A minibinder for a bacterial histidine kinase

A phenylalanine sits in a loop of a histidine kinase from Azospirillum doebereinerae, offering a broad aromatic ring to whatever settles beside it. That kinase is our target, and the binder is a 93-residue miniprotein. All the structures and binding changes here are computed, not measured.

The target sequence, which may be a single domain of the kinase: MPQDDIAPASSANAFGIPSAADIRSLTEERKRLKAAEEARERALLDEEEKHRKDLFFSRKLTPEVVDRIMRRVRTAAENGQSELLLGHFPSAWCTDHGRKINVREDGWPDTLQGMAREFYEFWDANLKASGFHIAVEIISFPDGMPGEVGVTLSWSA

The starting binder: SYRPAPWRPNNRVLRDPALRARIRRGVRRYARFLGQDPDGIEILRAAVRRVRDDGRTSYQIRVRYRYADGSTEPHAVDILNDDALIDRLERLL

Predicted structure:
Amino acid sequence: MPQDDIAPASSANAFGIPSAADIRSLTEERKRLKAAEEARERALLDEEEKHRKDLFFSRKLTPEVVDRIMRRVRTAAENGQSELLLGHFPSAWCTDHGRKINVREDGWPDTLQGMAREFYEFWDANLKASGFHIAVEIISFPDGMPGEVGVTLSWSA
Amino acid sequence: SYRPAPWRPNNRVLRDPALRARIRRGVRRYARFLGQDPDGIEILRAAVRRVRDDGRTSYQIRVRYRYADGSTEPHAVDILNDDALIDRLERLL
Repeated sequence: MPQDDIAPASSANAFGIPSAADIRSLTEERKRLKAAEEARERALLDEEEKHRKDLFFSRKLTPEVVDRIMRRVRTAAENGQSELLLGHFPSAWCTDHGRKINVREDGWPDTLQGMAREFYEFWDANLKASGFHIAVEIISFPDGMPGEVGVTLSWSA
Repeated sequence: SYRPAPWRPNNRVLRDPALRARIRRGVRRYARFLGQDPDGIEILRAAVRRVRDDGRTSYQIRVRYRYADGSTEPHAVDILNDDALIDRLERLL
């Protein structure tokens, strides 16, 4: 019994109206491929965030990092700025998910972790007396939730 | 580069139904996050600022709101990637 003989099926293919089920299969295949691509992209982003988080919690504020920060500060000042956003990180990386920072409650510096904590302590010990100000604040609110914490250094009077 | 403008008081945003709905959704979600009852919240006042970030313009609306027990909290919501809401907001500035 010829099941997949192409020569007679060439005539059927020349008249070839696919069934609705055949057409639905094309749609379903496209949906599966799109979902797989989205899953792969998500996995790559998740791995990148995990790496970024590992660095944030494990790296130390070395003199080399401080030198890079201060070069950025000098460049910003030469461009006429009186402040500079040094960086930002997810509010979830604070011990209280950014709550104290968001409401400006006393004790908020104790909620900082990783590189943010190290820079805050460096500022408090070395930059504050020299006239630098630090602002640690929520800078985005996706869907009404605290998003990123920004750390801004300023040198205006 | 992130560049926020100064906050400016603007209670008109609380009278626009679409902006008020967006603000209320964010405030209620934050209230639940804090373990508070989202029902009975009263929004007291608002301020708005424009935010420029990498050439994109968005807005933030900061409010102070009150829970049923009388205590108050500050909170903010983003207005970004929603051209209709941005247009409504800009007409109130």

The phenylalanine is F141. At the start, the binder meets it with Q60 on strand 3 and with H75, A76 and D78 on strand 4, while helix 2 lies against the target's H97, R99, D143, M145 and P146. Each trial alters the working design, meaning the best so far, and is compared with it.

Does the binder attach better after V to I at position 51 and Q to H at position 60? No, it is predicted to attach far less well. V51, on strand 2, has no lasting contact with the target, whereas Q60 hydrogen-bonds to the target backbone at I139 and rests against F141. A histidine ring may be unable to reproduce glutamine's reach, though the two substitutions are not tested separately.

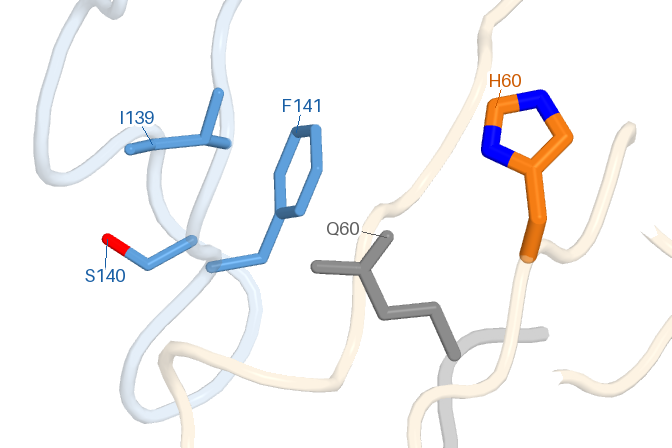
Q to H at position 60, overlaid on the earlier pose, with the old side chain in gray, the new one in orange and target residues I139, S140 and F141 in blue. Throughout, dashed lines are the polar contacts of just the one model drawn; a bond that most other predictions lack is treated as absent in the text.

Are R to E at position 64, T to R at position 72 and H to N at position 75 together positive, negative or null for affinity? Strongly positive, the prediction says, and this becomes the working design. Positions 64 and 72, on strands 3 and 4, make no consistent target contact before or after. N75 keeps histidine's hydrogen bonds to the target's N102 and G144 backbone, but gives up its packing against F141 and P146. The smaller amide may make those bonds with less crowding, although the two charge changes could also contribute.

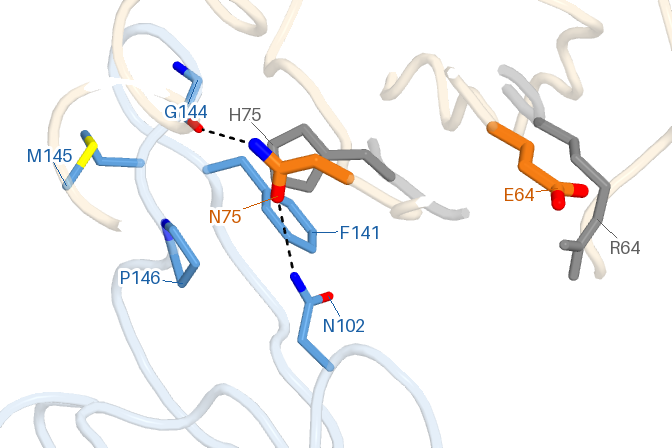
H to N at position 75 and R to E at position 64, with target residues N102, F141, G144 and P146.

What are F to V at position 33 and A to M at position 76 likely to do to binding? They are expected to diminish it greatly. F33, on helix 2, lies against the target's H97 and M145, and A76 sits against F141. Valine may fall short where methionine takes up too much room. This is an inference from the old contacts, since the variant cannot be reliably placed on the target.

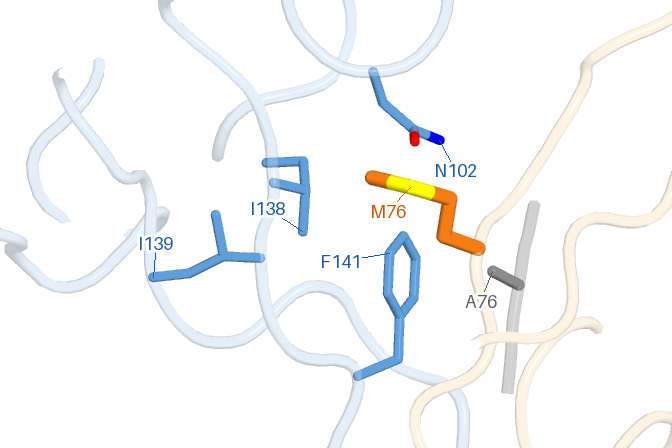
A to M at position 76, with target residues N102, I138, I139 and F141.

Could F to D at position 33, N to V at position 75 and D to E at position 78 give a tighter hold? No, the modelled hold is much looser, with no dependable pose. Aspartate brings a charge to F33's packing site, and a valine side chain cannot make N75's hydrogen bonds. D78 nestles against the target's S140 and F141 and bonds to the F141 backbone, a fit that glutamate's extra carbon might upset. Any of these could be responsible.

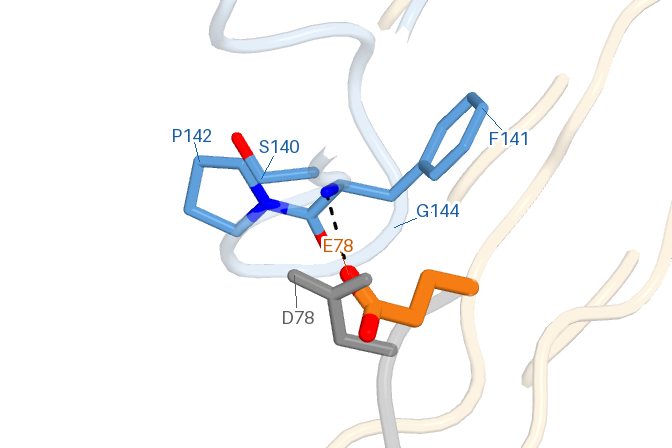
D to E at position 78, with target residues S140, F141, P142 and G144.

Imagine the working design with R to N at position 22, A to S at position 76 and D to S at position 78. How does its affinity compare? Predicted affinity is far lower. R22, on helix 2, only grazes the target's D143, so suspicion falls more on strand 4. Serine puts a polar hydroxyl where A76 meets the F141 ring, and offers less surface than D78. Where the new side chains would actually settle is uncertain.

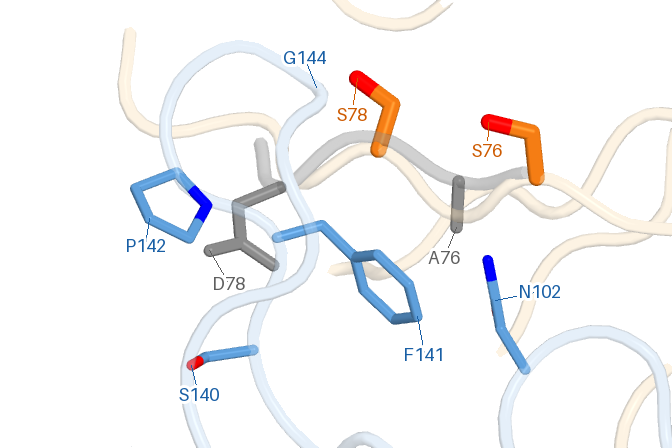
D to S at position 78 and A to S at position 76, overlaid on the earlier pose, with target residues N102, S140 and F141.

After E to Y at position 73 and N to Q at position 75, does the binder attach better? No, its computed attachment is far weaker, and no clear bound arrangement emerges. E73, on strand 4, forms a salt bridge with the target's R99, which neutral tyrosine cannot replace. Glutamine keeps N75's amide but carries it one carbon farther out, perhaps overshooting the target's N102 and G144.

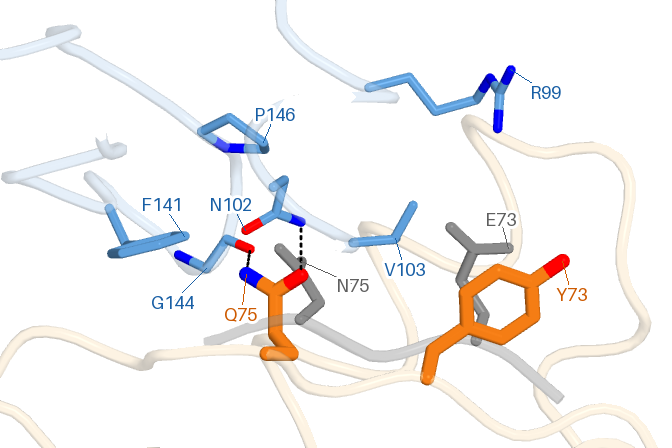
N to Q at position 75 and E to Y at position 73, with target residues R99, N102, V103 and G144.

How do R to P at position 25 and D to I at position 78 rate for affinity? Heavily negative, by prediction, with the binder's placement left in doubt. R25 now merely brushes the target's D143, but it belongs to helix 2, and proline tends to break helices. Isoleucine sets a branched, nonpolar side chain where D78 meets the target backbone at F141. The damage could lie in the fold, the interface or both.

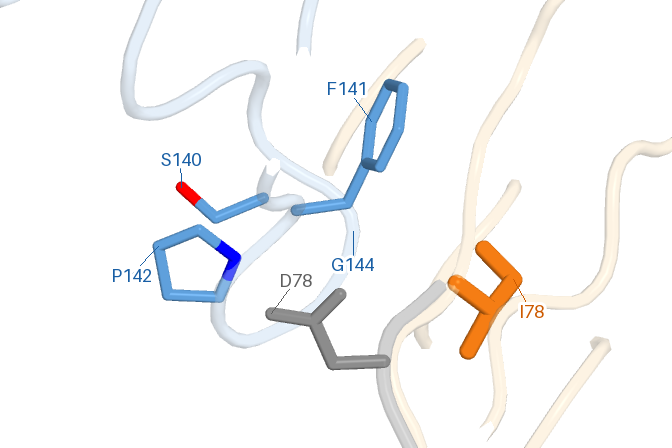
D to I at position 78, overlaid on the earlier pose, with target residues S140, F141, P142 and G144.

What should we expect from Y to F at position 2, F to A at position 33 and A to L at position 76? Predicted binding is sharply diminished, and the new contacts cannot be read. Y2, on strand 1, has only a glancing contact with the target's L85. The likelier causes are the loss of F33's ring from the target's H97 and M145, and leucine's bulk in the spot where alanine meets F141.

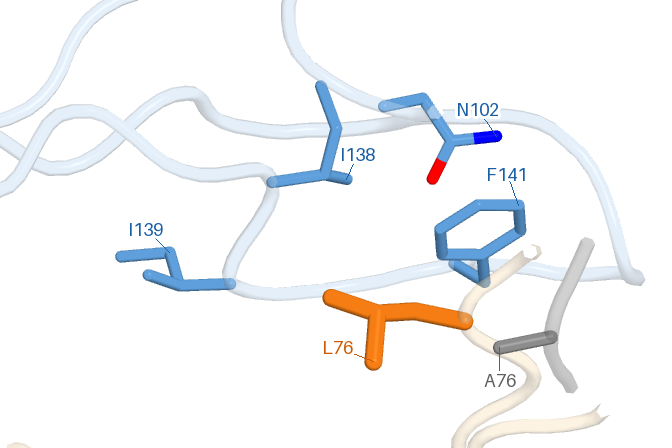
A to L at position 76, with target residues N102, I138, I139 and F141.

Might G to N at position 26, Q to Y at position 60 and D to H at position 78 tighten the hold? No, it is expected to loosen greatly, and the variant has no convincing pose. G26, on helix 2, skims the target's D143 and G144, while Q60 and D78 bond to the backbone of the same loop. Every replacement is larger, so crowding along that loop is a plausible explanation.

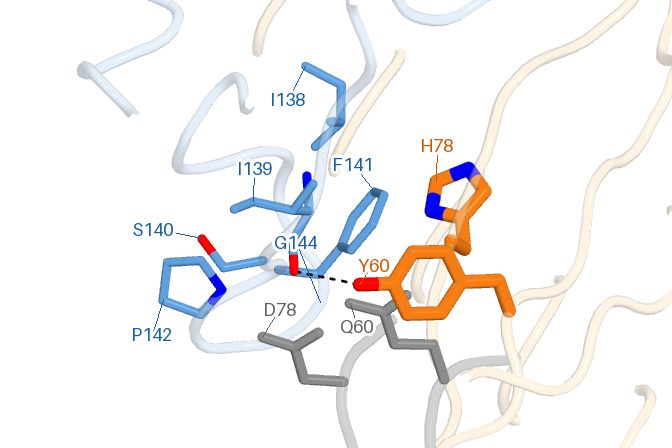
Q to Y at position 60 and D to H at position 78, with target residues I139, S140, F141 and G144.

Suppose the only differences are Y to V at position 30, F to Y at position 33 and Q to M at position 60. Where does affinity land? Far below the working design's, as computed, with no trustworthy geometry. Y30, on helix 2, covers the target's M145 and P146, which valine may struggle to reach. Tyrosine adds a hydroxyl to F33's packing site, and methionine roughly matches Q60's length but lacks the amide that bonds to the target's I139.

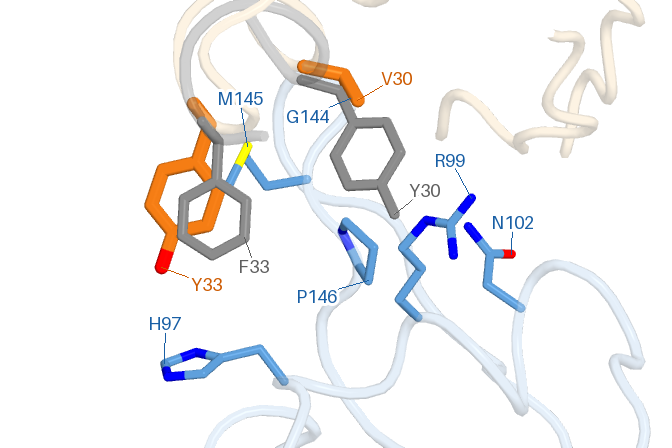
Y to V at position 30 and F to Y at position 33, overlaid on the earlier pose, with target residues H97, R99, M145 and P146.

Is attachment any better with R to H at position 3 and E to Y at position 73? No, it is predicted to be much worse, and the bound position is unresolved. R3, on strand 1, forms a salt bridge with the target's E83, as E73 does with R99. Both replacements are mostly uncharged. Tyrosine at position 73 has now appeared in two large losses, though never alone.

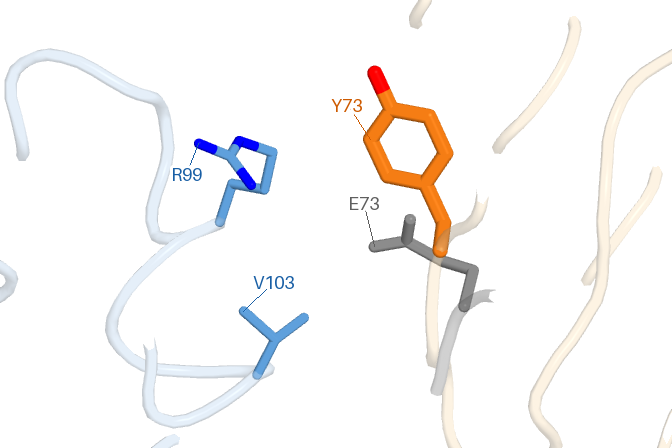
E to Y at position 73, with target residues R99 and V103.

Do R to F at position 29 and P to A at position 74 count as positive, negative or null? Strongly negative for modelled affinity, leaving no reliable complex to inspect. R29, on helix 2, lies along the target's D143 and M145 and pairs with the aspartate's charge, while P74, on strand 4, touches the target's V103. Phenylalanine might still pack but cannot form a salt bridge, which may account for the drop.

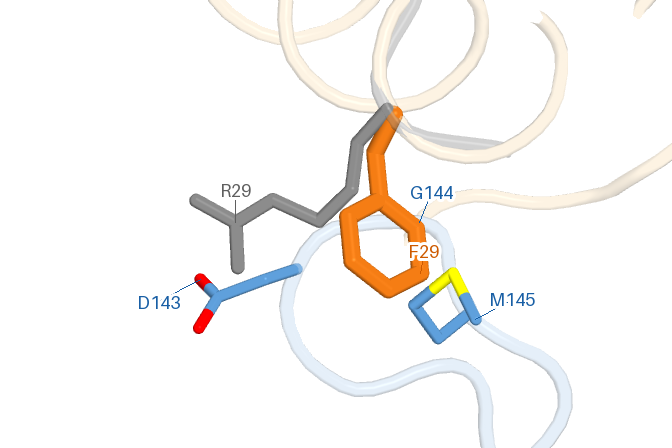
R to F at position 29, overlaid on the earlier pose, with target residues D143, G144 and M145.

What is the likely effect of R to E at position 52 and P to G at position 74? Predicted binding is enhanced, and both substitutions join the working design. Position 52, on strand 2, has no persistent target contact in either form. At position 74, proline's packing against the target's V103 gives way to a hydrogen bond from the glycine backbone to N102. Glycine is flexible and has the backbone NH that proline lacks, so it may let the strand settle more comfortably, though position 52 could share the credit.

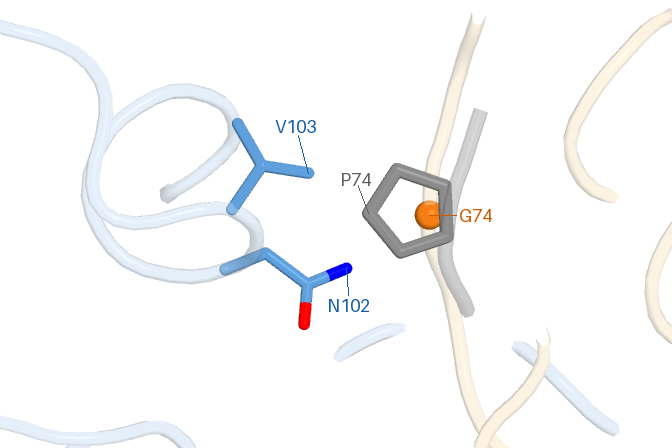
P to G at position 74, with target residues N102 and V103.

Could R to H at position 49 and E to K at position 73 give a firmer grip? No, the computed grip is far looser, without a well-defined pose. R49, on strand 2, forms a salt bridge with the target's E137, which a shorter, mostly neutral histidine would probably lose. Lysine reverses E73's charge, presumably turning attraction to the target's R99 into repulsion.

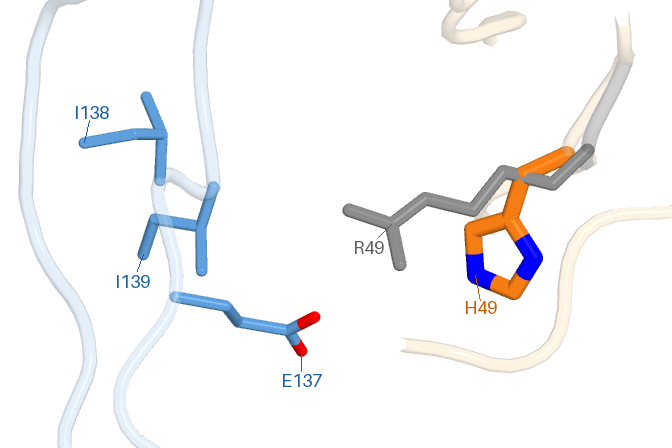
R to H at position 49, with target residues E137, I138 and I139.

Picture a version with F to M at position 33, L to V at position 34 and A to I at position 76. How does it compare? Its expected affinity is much lower, and its placement is unclear. In the working design, F33 meets the target's H97 and M145, its helix neighbour L34 leans on R99, and A76 touches F141. All the replacements are still hydrophobic, which suggests that shape and size matter at one or more of these positions.

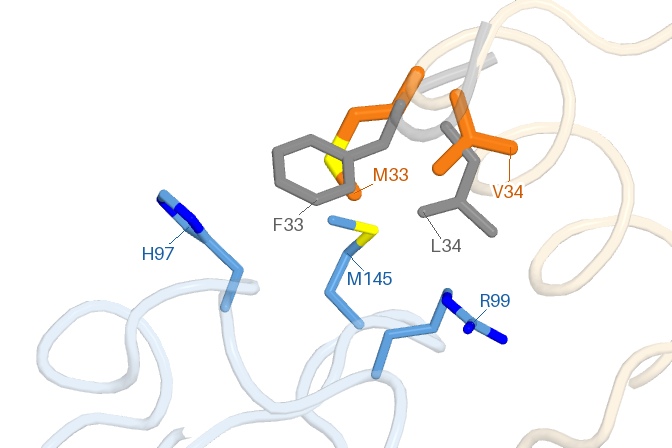
F to M at position 33 and L to V at position 34, overlaid on the earlier pose, with target residues H97, R99 and M145.

The best design overall carries R to E at positions 52 and 64, T to R at position 72, P to G at position 74 and H to N at position 75. It is predicted to bind far better than the starting binder, and its interface is modelled with confidence.

Its sequence: SYRPAPWRPNNRVLRDPALRARIRRGVRRYARFLGQDPDGIEILRAAVRRVEDDGRTSYQIRVEYRYADGSREGNAVDILNDDALIDRLERLL

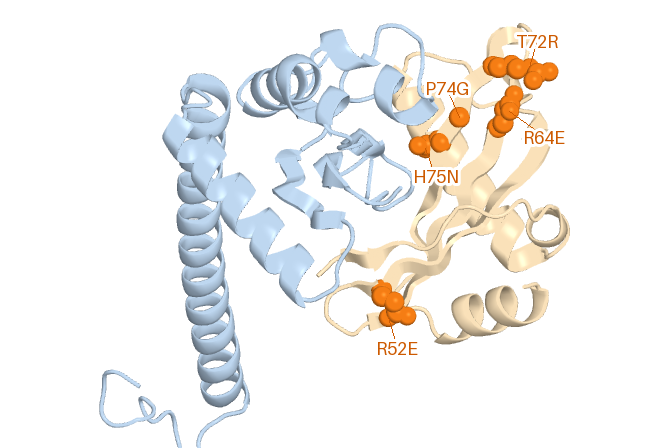
The whole final complex, with the target in pale blue, the binder in pale orange and the side chains that differ from the start as orange spheres.

So what does this target want? Around its F141 loop, the predictions favor a close fit and hydrogen bonds to the backbone: the binder's Q60 reaches I139, D78 bonds to F141, and little A76 sits against the ring. A compact asparagine at binder position 75 links the target's G144 and N102, with the binder's G74 backbone and R62 also bonding to N102.

Beside that core, they favor aromatic rings at binder positions 30 and 33 against the target's H97, M145 and P146, leucine at 34 against R99, and tyrosine at 2 against L85 and I139. Opposite charges complete the interface, with the binder's R29, R49 and E73 facing the target's D143, E137 and R99 respectively.

Because every trial combines substitutions, advice on any single position is an inference. Still, the predictions argue against variants that enlarge the binder's A76, replace F33, Q60 or D78, swap N75 for a longer amide or a nonpolar group, put proline in helix 2, or neutralize or reverse the paired charges.